Side-chain requirements of a nanobody against a MobA-like protein

The target is a MobA-like NTP transferase domain-containing protein from Pseudomonadota: MSPPFPPSSAPVVIVLAAGRGERFSASGGSVHKLAALLAGRPVLEHVLAAVRSSGLPHHLVQADASRPGMGDSIAAGVRATADAPGWLILPADLPLVCGESLRAVAAALAQHAAAVPMYQGTRGHPVGFSVACRGGLLNLKGNQGAAPVLRAYQAMNSIAFLELDDIGIVTDIDTVEDLERAEVLLAAR

The starting nanobody, numbered sequentially along its chain, is: EVKLVESGGGLVQPGGSLRLSCAASGFIFSNYNMAWYRQTPGKQRDLVADIRLYGGTKYGDSVKGRFTISRDNTKNTVYLQMNSLKPEDTAVYYCTARRVISSSPQPGYRSWGQGTQVTVSS

Modelled complex:
């Protein structure tokens, strides 16, 4: 008996690594927040390791002066992977996210236009979008995130909210204090 | 209305086996995580086994390797196979359900069955 595998046409994880990390610098960080060390490894490496453990394909979106906003970065990632059956939008500043959570969001897209992971009442990441959302994602511009795409499907009962037992989906790194709290959470695992 | 009815409890000798069943109704079974908890008098309810839509199965440390949780979505039933039973497994066993997939962002509440007694003694 073979375990289930993500198919080669599985949803693609778009890892958003284009942010400047200004709050982290202002809080006293001496390097970009994605390069800051958490348990001896860069924040970005923790995220990429979780993506690898999920077995899902991914596309890393890095900083580009021609694409200054979050919406621009999302659209670029979707354009580069336009043939995918869906997308998971994952900011690169969530080093504690679990690969199992990525798989859960991806699986929900088989039956829903979008999927939002929840941790104890708080919306987390990644947010998943099926192929139905391609046009909306490609049209994102500027500093908007994916919220307008989600709003398009709210009234149609097409969003799945997934209760996950993974604090990593809501633990983003914006300041040095956030990194210190992430160290404590990681050590407790 | 969520309804959970446990069965299969009883008296068994150490080393023996029992299979608990929990018949579920009143909800879309495939949208719920299911679990078994147990409680001895004067103690909190403890997780025995959890079978999740996402993330597989989870077991309490004291039952790993001896207990197996499973579910049958066509019969709306969750099972707990308990092998190599010990006196410390004596407890009331509760079936639970928690909605995981919904169209609302509000968290699902855990619903509880009435429980079934398992007694392991020589």
């Amino acid at each position: 008996m073979s375990p289930p595998f993500p198919p080669s046409s599985a949803p693609v994880v778009i890892v958003l690594a284009a942010g400047r990390g200004e709050r982290f610098s202002a809080s006293g960080g001496s390097v970009h927040k994605l390069a800051a060390l958490l348990a001896g490894r860069p924040v970005l490496e923790h995220v990429l390791a979780a993506v690898r453990s999920s077995g899902l394909p991914h596309h890393l979106v890095q900083a580009d002066a021609s694409r200054p906003g979050m919406g621009d970065s999302i659209a670029a990632g979707v354009r580069a992977t336009a043939d995918a059956p869906g997308w998971l939008i994952l900011p690169a500043d969530l080093p504690l996210v679990c690969g199992e959570s990525l798989r859960a969001v991806a699986a929900a897209l088989a039956q829903h236009a979008a999927a939002v992971p929840m941790y104890q009442g708080t919306r987390g990441h990644p947010v998943g979008f099926s192929v139905a959302c391609r046009g909306g994602l490609l049209n994102l511009k500027g500093n908007q995130g994916a919220a307008p795409v989600l709003r398009a499907y709210q009234a149609m009962n097409s969003i799945a909210f997934l209760e996950l037992d993974d604090i990593g989906i809501v633990t983003d790194i914006d300041t040095v204090e956030d990194l210190e709290r992430a160290e404590v959470l990681l050590a407790a695992r | 209305e969520v309804k959970l009815v446990e069965s299969g409890g009883g008296l068994v000798q150490p080393g023996g086996s029992l299979r608990l069943s929990c018949a579920a109704s009143g909800f879309i079974f495939s949208n719920y995580n299911m679990a078994w908890y147990r409680q001895t008098p004067g103690k909190q309810r403890d997780l025995v086994a959890d079978i999740r839509l996402y993330g597989g199965t989870k077991y309490g440390d004291s039952v790993k390797g001896r207990f197996t949780i499973s579910r049958d979505n066509t019969k709306n039933t969750v099972y707990l196979q308990m092998n190599s039973l010990k006196p410390e497994d004596t407890a009331v066993y509760y079936c639970t359900a928690r909605r995981v997939i919904s169209s609302s962002p509000q968290p699902g509440y855990r619903s509880w069955g009435q429980g079934t007694q398992v007694t392991v003694s020589s």

All structures and binding outcomes described here are computed predictions, not experimental measurements.

The first step mutates Val100 to Leu and Pro107 to Ala in the nanobody's CDR3, and the variant is predicted to bind far less strongly than the starting design, which is the initial baseline. Val100 makes a backbone hydrogen bond with target Glu163, which Pro107 only grazes. The variant has no reliable pose. Either the longer leucine or the loss of proline's rigidity could disturb the loop.

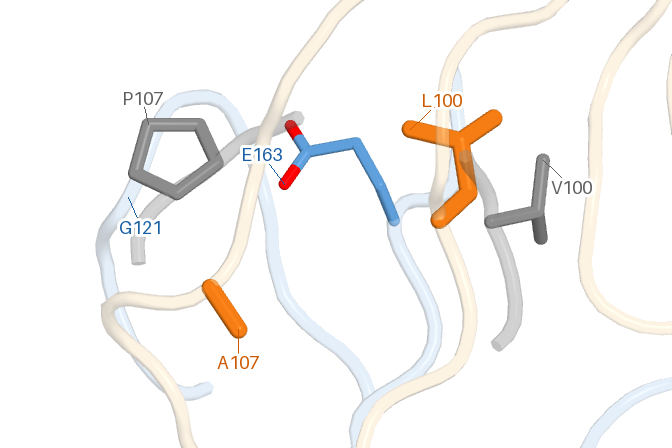
Val100 to Leu and Pro107 to Ala near target Gly121 and Glu163, with old side chains gray, new ones orange and target residues blue. The close-ups each come from a single predicted structure, whose polar contacts are dashed; the text counts only contacts that most of the models share.

Binder Pro105 to Thr with Gly108 to Leu is predicted to lower affinity greatly. Pro105 rests against target strand residues Met118 and Phe161, while Gly108 just reaches Glu163. The mutant cannot be placed with confidence. Proline and glycine both have unusual backbone preferences, so either replacement might reshape CDR3.

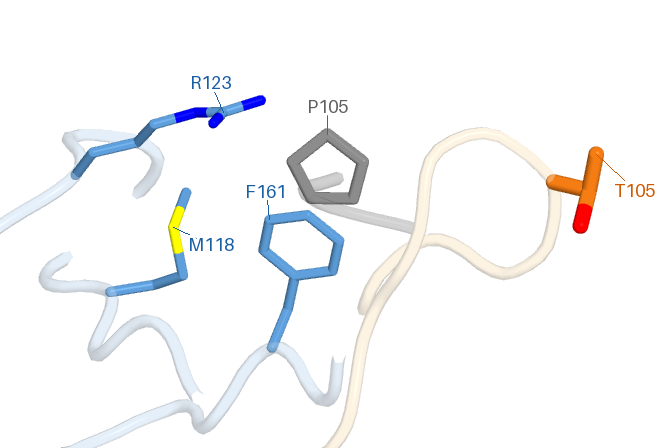
Pro105 to Thr, overlaid on the earlier pose, with target Met118, Arg123 and Phe161.

With Arg99 to Asn in CDR3, binding is expected to decrease relative to the baseline. The arginine has only a glancing contact with target Glu163, which hardly explains why the asparagine variant lacks a dependable pose.

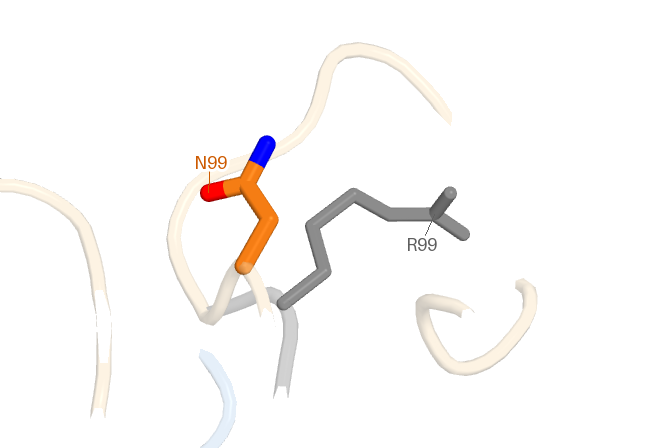
Arg99 to Asn, with no target residue close enough to draw.

Against the baseline, binder Tyr54 to Asp with Pro107 to Ala ranks far lower for predicted binding. Tyr54, in CDR2, lies on target helix residue Ala104 and nearby Ala107, whereas Pro107 is peripheral. No convincing complex emerges. A short, charged aspartate should suit these methyl groups poorly, although its effect cannot be separated from that of losing the proline.

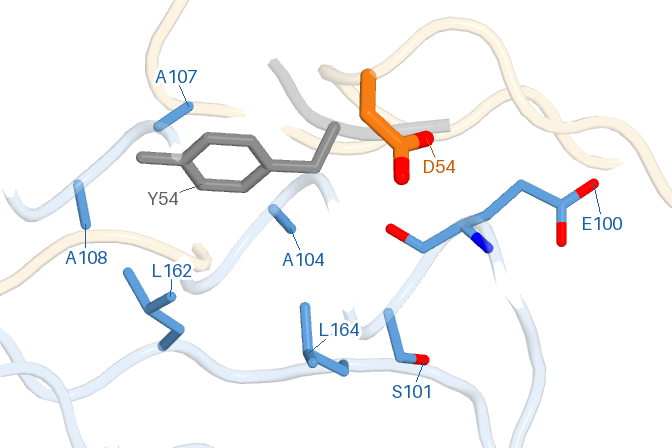
Tyr54 to Asp among target residues including Ala104, Ala107, Leu162 and Leu164.

The variant carrying Ile101 to Tyr and Ser103 to Arg is modelled as a much weaker binder. In the baseline, Ile101 meets target Leu162 in a hydrophobic contact and Ser103 hydrogen-bonds to target Asn157. Both replacements are larger and may crowd these sites, but the new pose is too uncertain to tell.

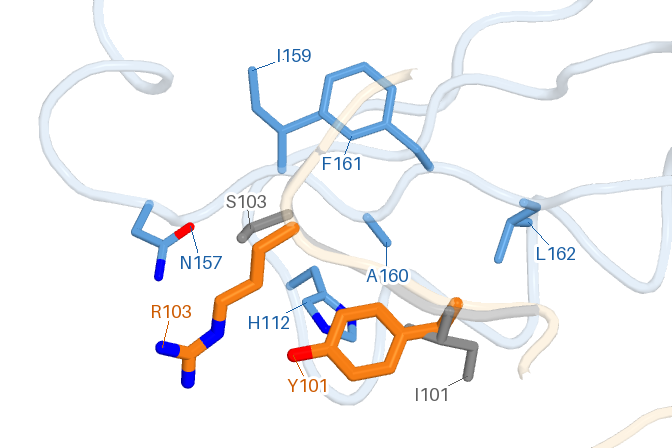
Ile101 to Tyr and Ser103 to Arg near target Asn157, Ile159, Phe161 and Leu162.

Binder Arg99 to Ser is likely detrimental to binding. As with asparagine, a marginal contact with target Glu163 gives way to an unresolved pose. Since both short, neutral replacements fare worse, arginine's length or charge may help indirectly.

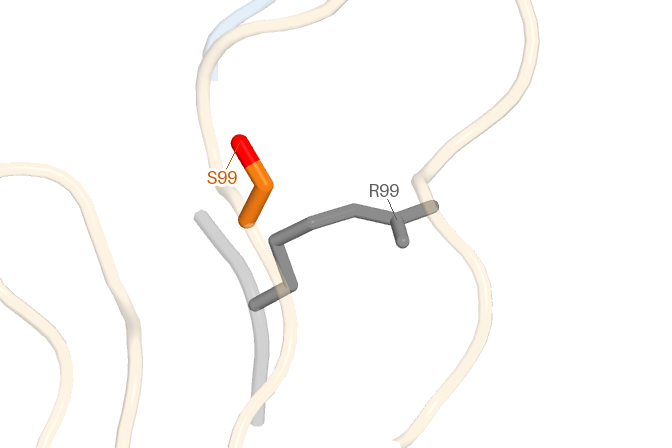
Arg99 to Ser, with no target residue within drawing distance.

Mutating Tyr54 to Asn gives a nanobody predicted to bind less strongly than the baseline. The ring that covers target Ala104 and Ala107 is gone, and no trustworthy contacts replace it. Asparagine is uncharged, so the result suggests that this patch needs nonpolar surface.

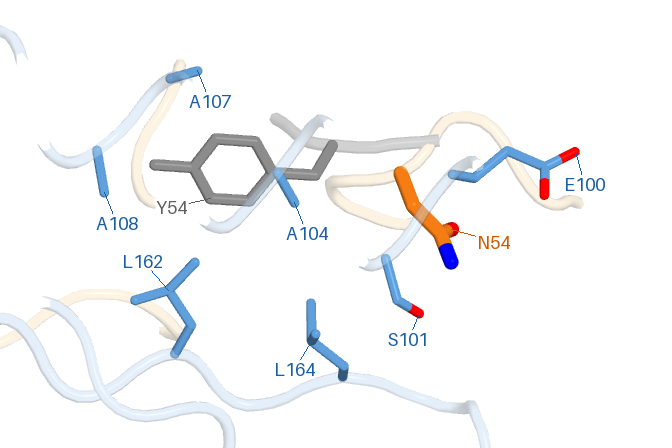
Tyr54 to Asn with target Ala104, Ala107 and their neighbours.

Ser102 to Trp in CDR3 is computed to be strongly affinity-lowering. Ser102 pairs its backbone with that of target Phe161, on a strand, and the tryptophan variant finds no settled position. Such pairing brings two chains close together, perhaps too close for an indole ring.

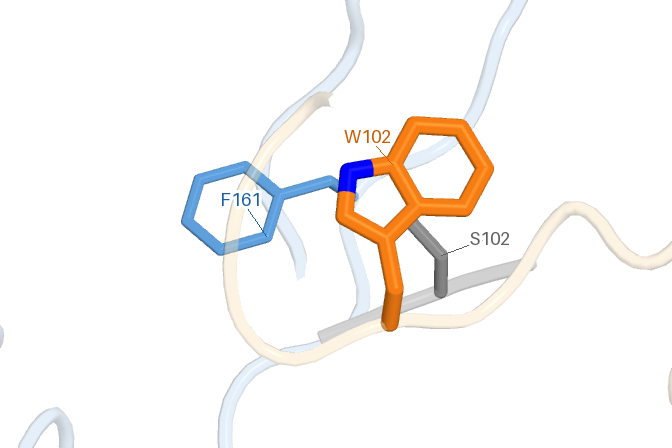
Ser102 to Trp beside target Phe161.

When binder Pro105 to Met is made alone, binding is expected to fall sharply. The proline's contacts with target Met118 and Phe161 have no reliable counterpart in the variant. Methionine is also nonpolar, so proline's compact shape or its restraint of the backbone probably matters.

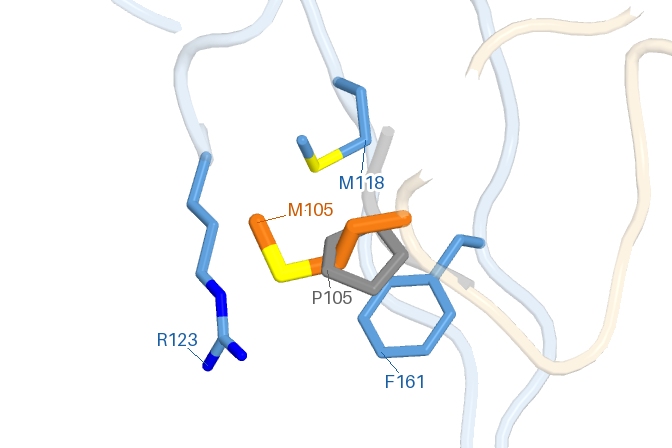
Pro105 to Met with target Met118, Arg123 and Phe161.

Binder Tyr54 to Phe ranks about level with the baseline for predicted binding. The ring still covers target Ala104 and Ala107 and also reaches Arg103. Elsewhere, binder Arg52 gains a contact with target Glu100, while Pro105 loses target Met118. The hydroxyl appears dispensable, but without a clear gain the starting design remains the baseline.

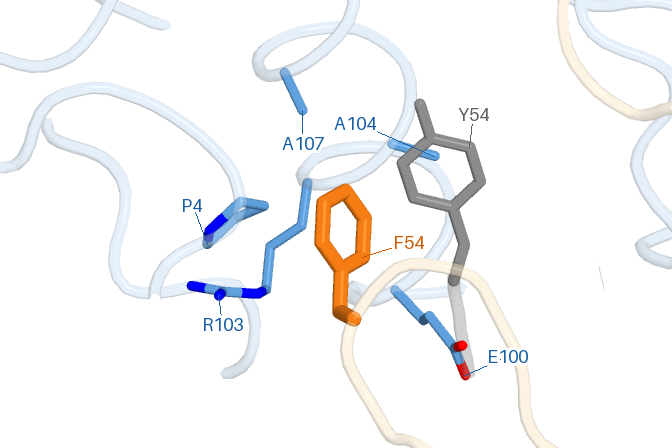
Tyr54 to Phe, with the old binder overlaid on the new pose, near target Glu100, Arg103, Ala104 and Ala107.

The Ser103 to Thr variant is modelled as a stronger binder. Serine's hydrogen bond to target Asn157 becomes a packing contact with the same loop residue. Binder Val100 now also packs against target Glu163, although Pro105 loses target Met118. Threonine's extra methyl group may improve the fit or steady CDR3 at little cost in space. This variant becomes the baseline.

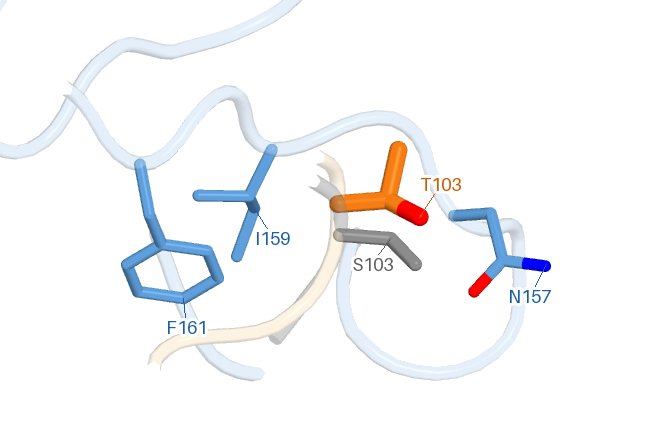
Ser103 to Thr with target Asn157, Ile159 and Phe161.

On this background, binder Ser102 to Ile is likely very detrimental to binding. The backbone bond to target Phe161 can no longer be assigned, because the pose is unreliable. Isoleucine generally favors strands, so its bulk is a more plausible cause than its backbone preference.

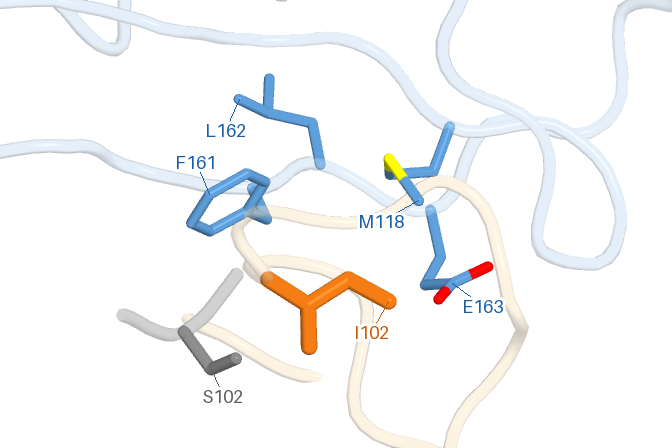
Ser102 to Ile, overlaid on the earlier pose, with target Met118, Phe161, Leu162 and Glu163.

The next step combines Leu53 to Val and Lys58 to Arg in CDR2, and the variant is predicted to bind more strongly than the baseline. Neither residue at position 53 contacts the target steadily. Nor does Lys58, but Arg58 just reaches target loop residue Asp165. Its broad guanidinium group may engage the carboxylate more readily, or valine may adjust the loop; this step does not distinguish them. Both mutations are carried forward.

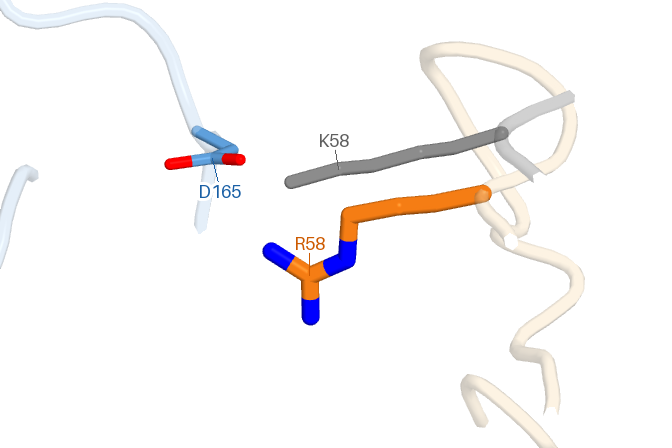
Lys58 to Arg beside target Asp165.

Binder Ser102 to Arg is predicted to lower affinity greatly. Arginine keeps the backbone hydrogen bond with target Phe161 and even adds a salt bridge to Glu163, so the contacts do not explain the loss. Like tryptophan and isoleucine, however, it is larger than serine, which suggests a preference for a small residue.

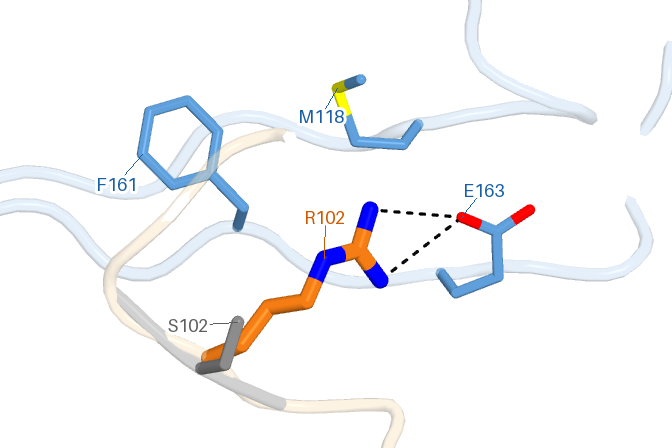
Ser102 to Arg with target Met118, Phe161 and Glu163.

With Tyr54 to Phe made on the current baseline, binding is expected to increase. Here the tyrosine lies against target Ala104 and Leu164, and phenylalanine keeps both contacts while adding Leu162. This leucine-lined setting may favor a ring without a hydroxyl, which could explain why the same mutation is neutral in the starting design. Phe54 joins the baseline.

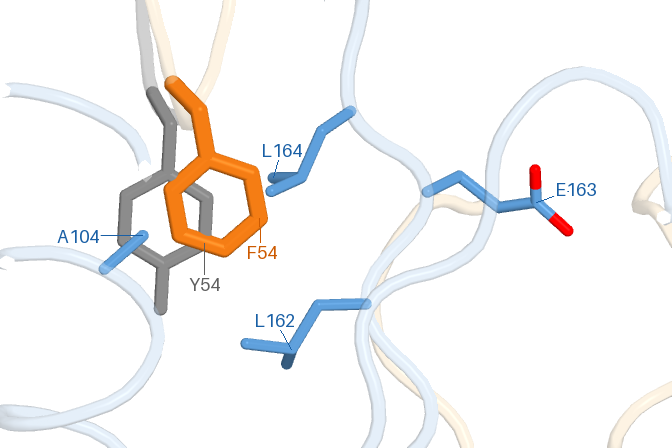
Tyr54 to Phe with target Ala104, Leu162, Glu163 and Leu164.

Gly55 to Ser in CDR2 ranks about equal to the baseline for predicted binding. Glycine has no steady target contact, and serine only brushes target Asp165, apparently too lightly to matter. The mutation is not kept.

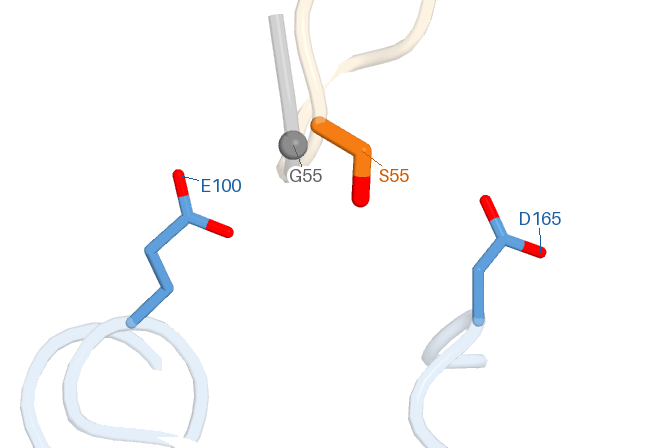
Gly55 to Ser near target Glu100 and Asp165.

The best design therefore carries Leu53 to Val, Tyr54 to Phe, Lys58 to Arg and Ser103 to Thr. It ranks far above the start for predicted binding, and its interface is modelled with moderate confidence. Its sequence is: EVKLVESGGGLVQPGGSLRLSCAASGFIFSNYNMAWYRQTPGKQRDLVADIRVFGGTRYGDSVKGRFTISRDNTKNTVYLQMNSLKPEDTAVYYCTARRVISTSPQPGYRSWGQGTQVTVSS

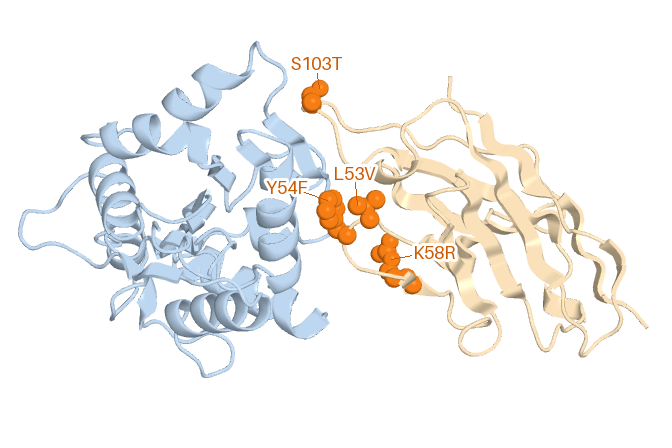
The final complex, with the target pale blue, the binder pale orange and the mutated side chains as orange spheres.

The predictions favor a binder whose CDR3 pairs with the target strand, through backbone hydrogen bonds from Val100 to target Glu163 and from Ser102 to target Phe161. Compact side chains support this pairing: Ile101 on target Leu162, Thr103 on Asn157 and Pro105 on Phe161. In CDR2, they favor a nonpolar aromatic ring at position 54, against target Ala104, Leu162 and Leu164. Positive charge suits target Asp165, which forms salt bridges with binder Arg52 and Arg58 in the final model.

The predictions disfavor larger residues at binder position 102, even one that adds a salt bridge, as well as short polar residues at 54 or 99 and replacement of Pro105. The changes they reward are conservative ones that preserve the backbone pairing and refine the side chains around it.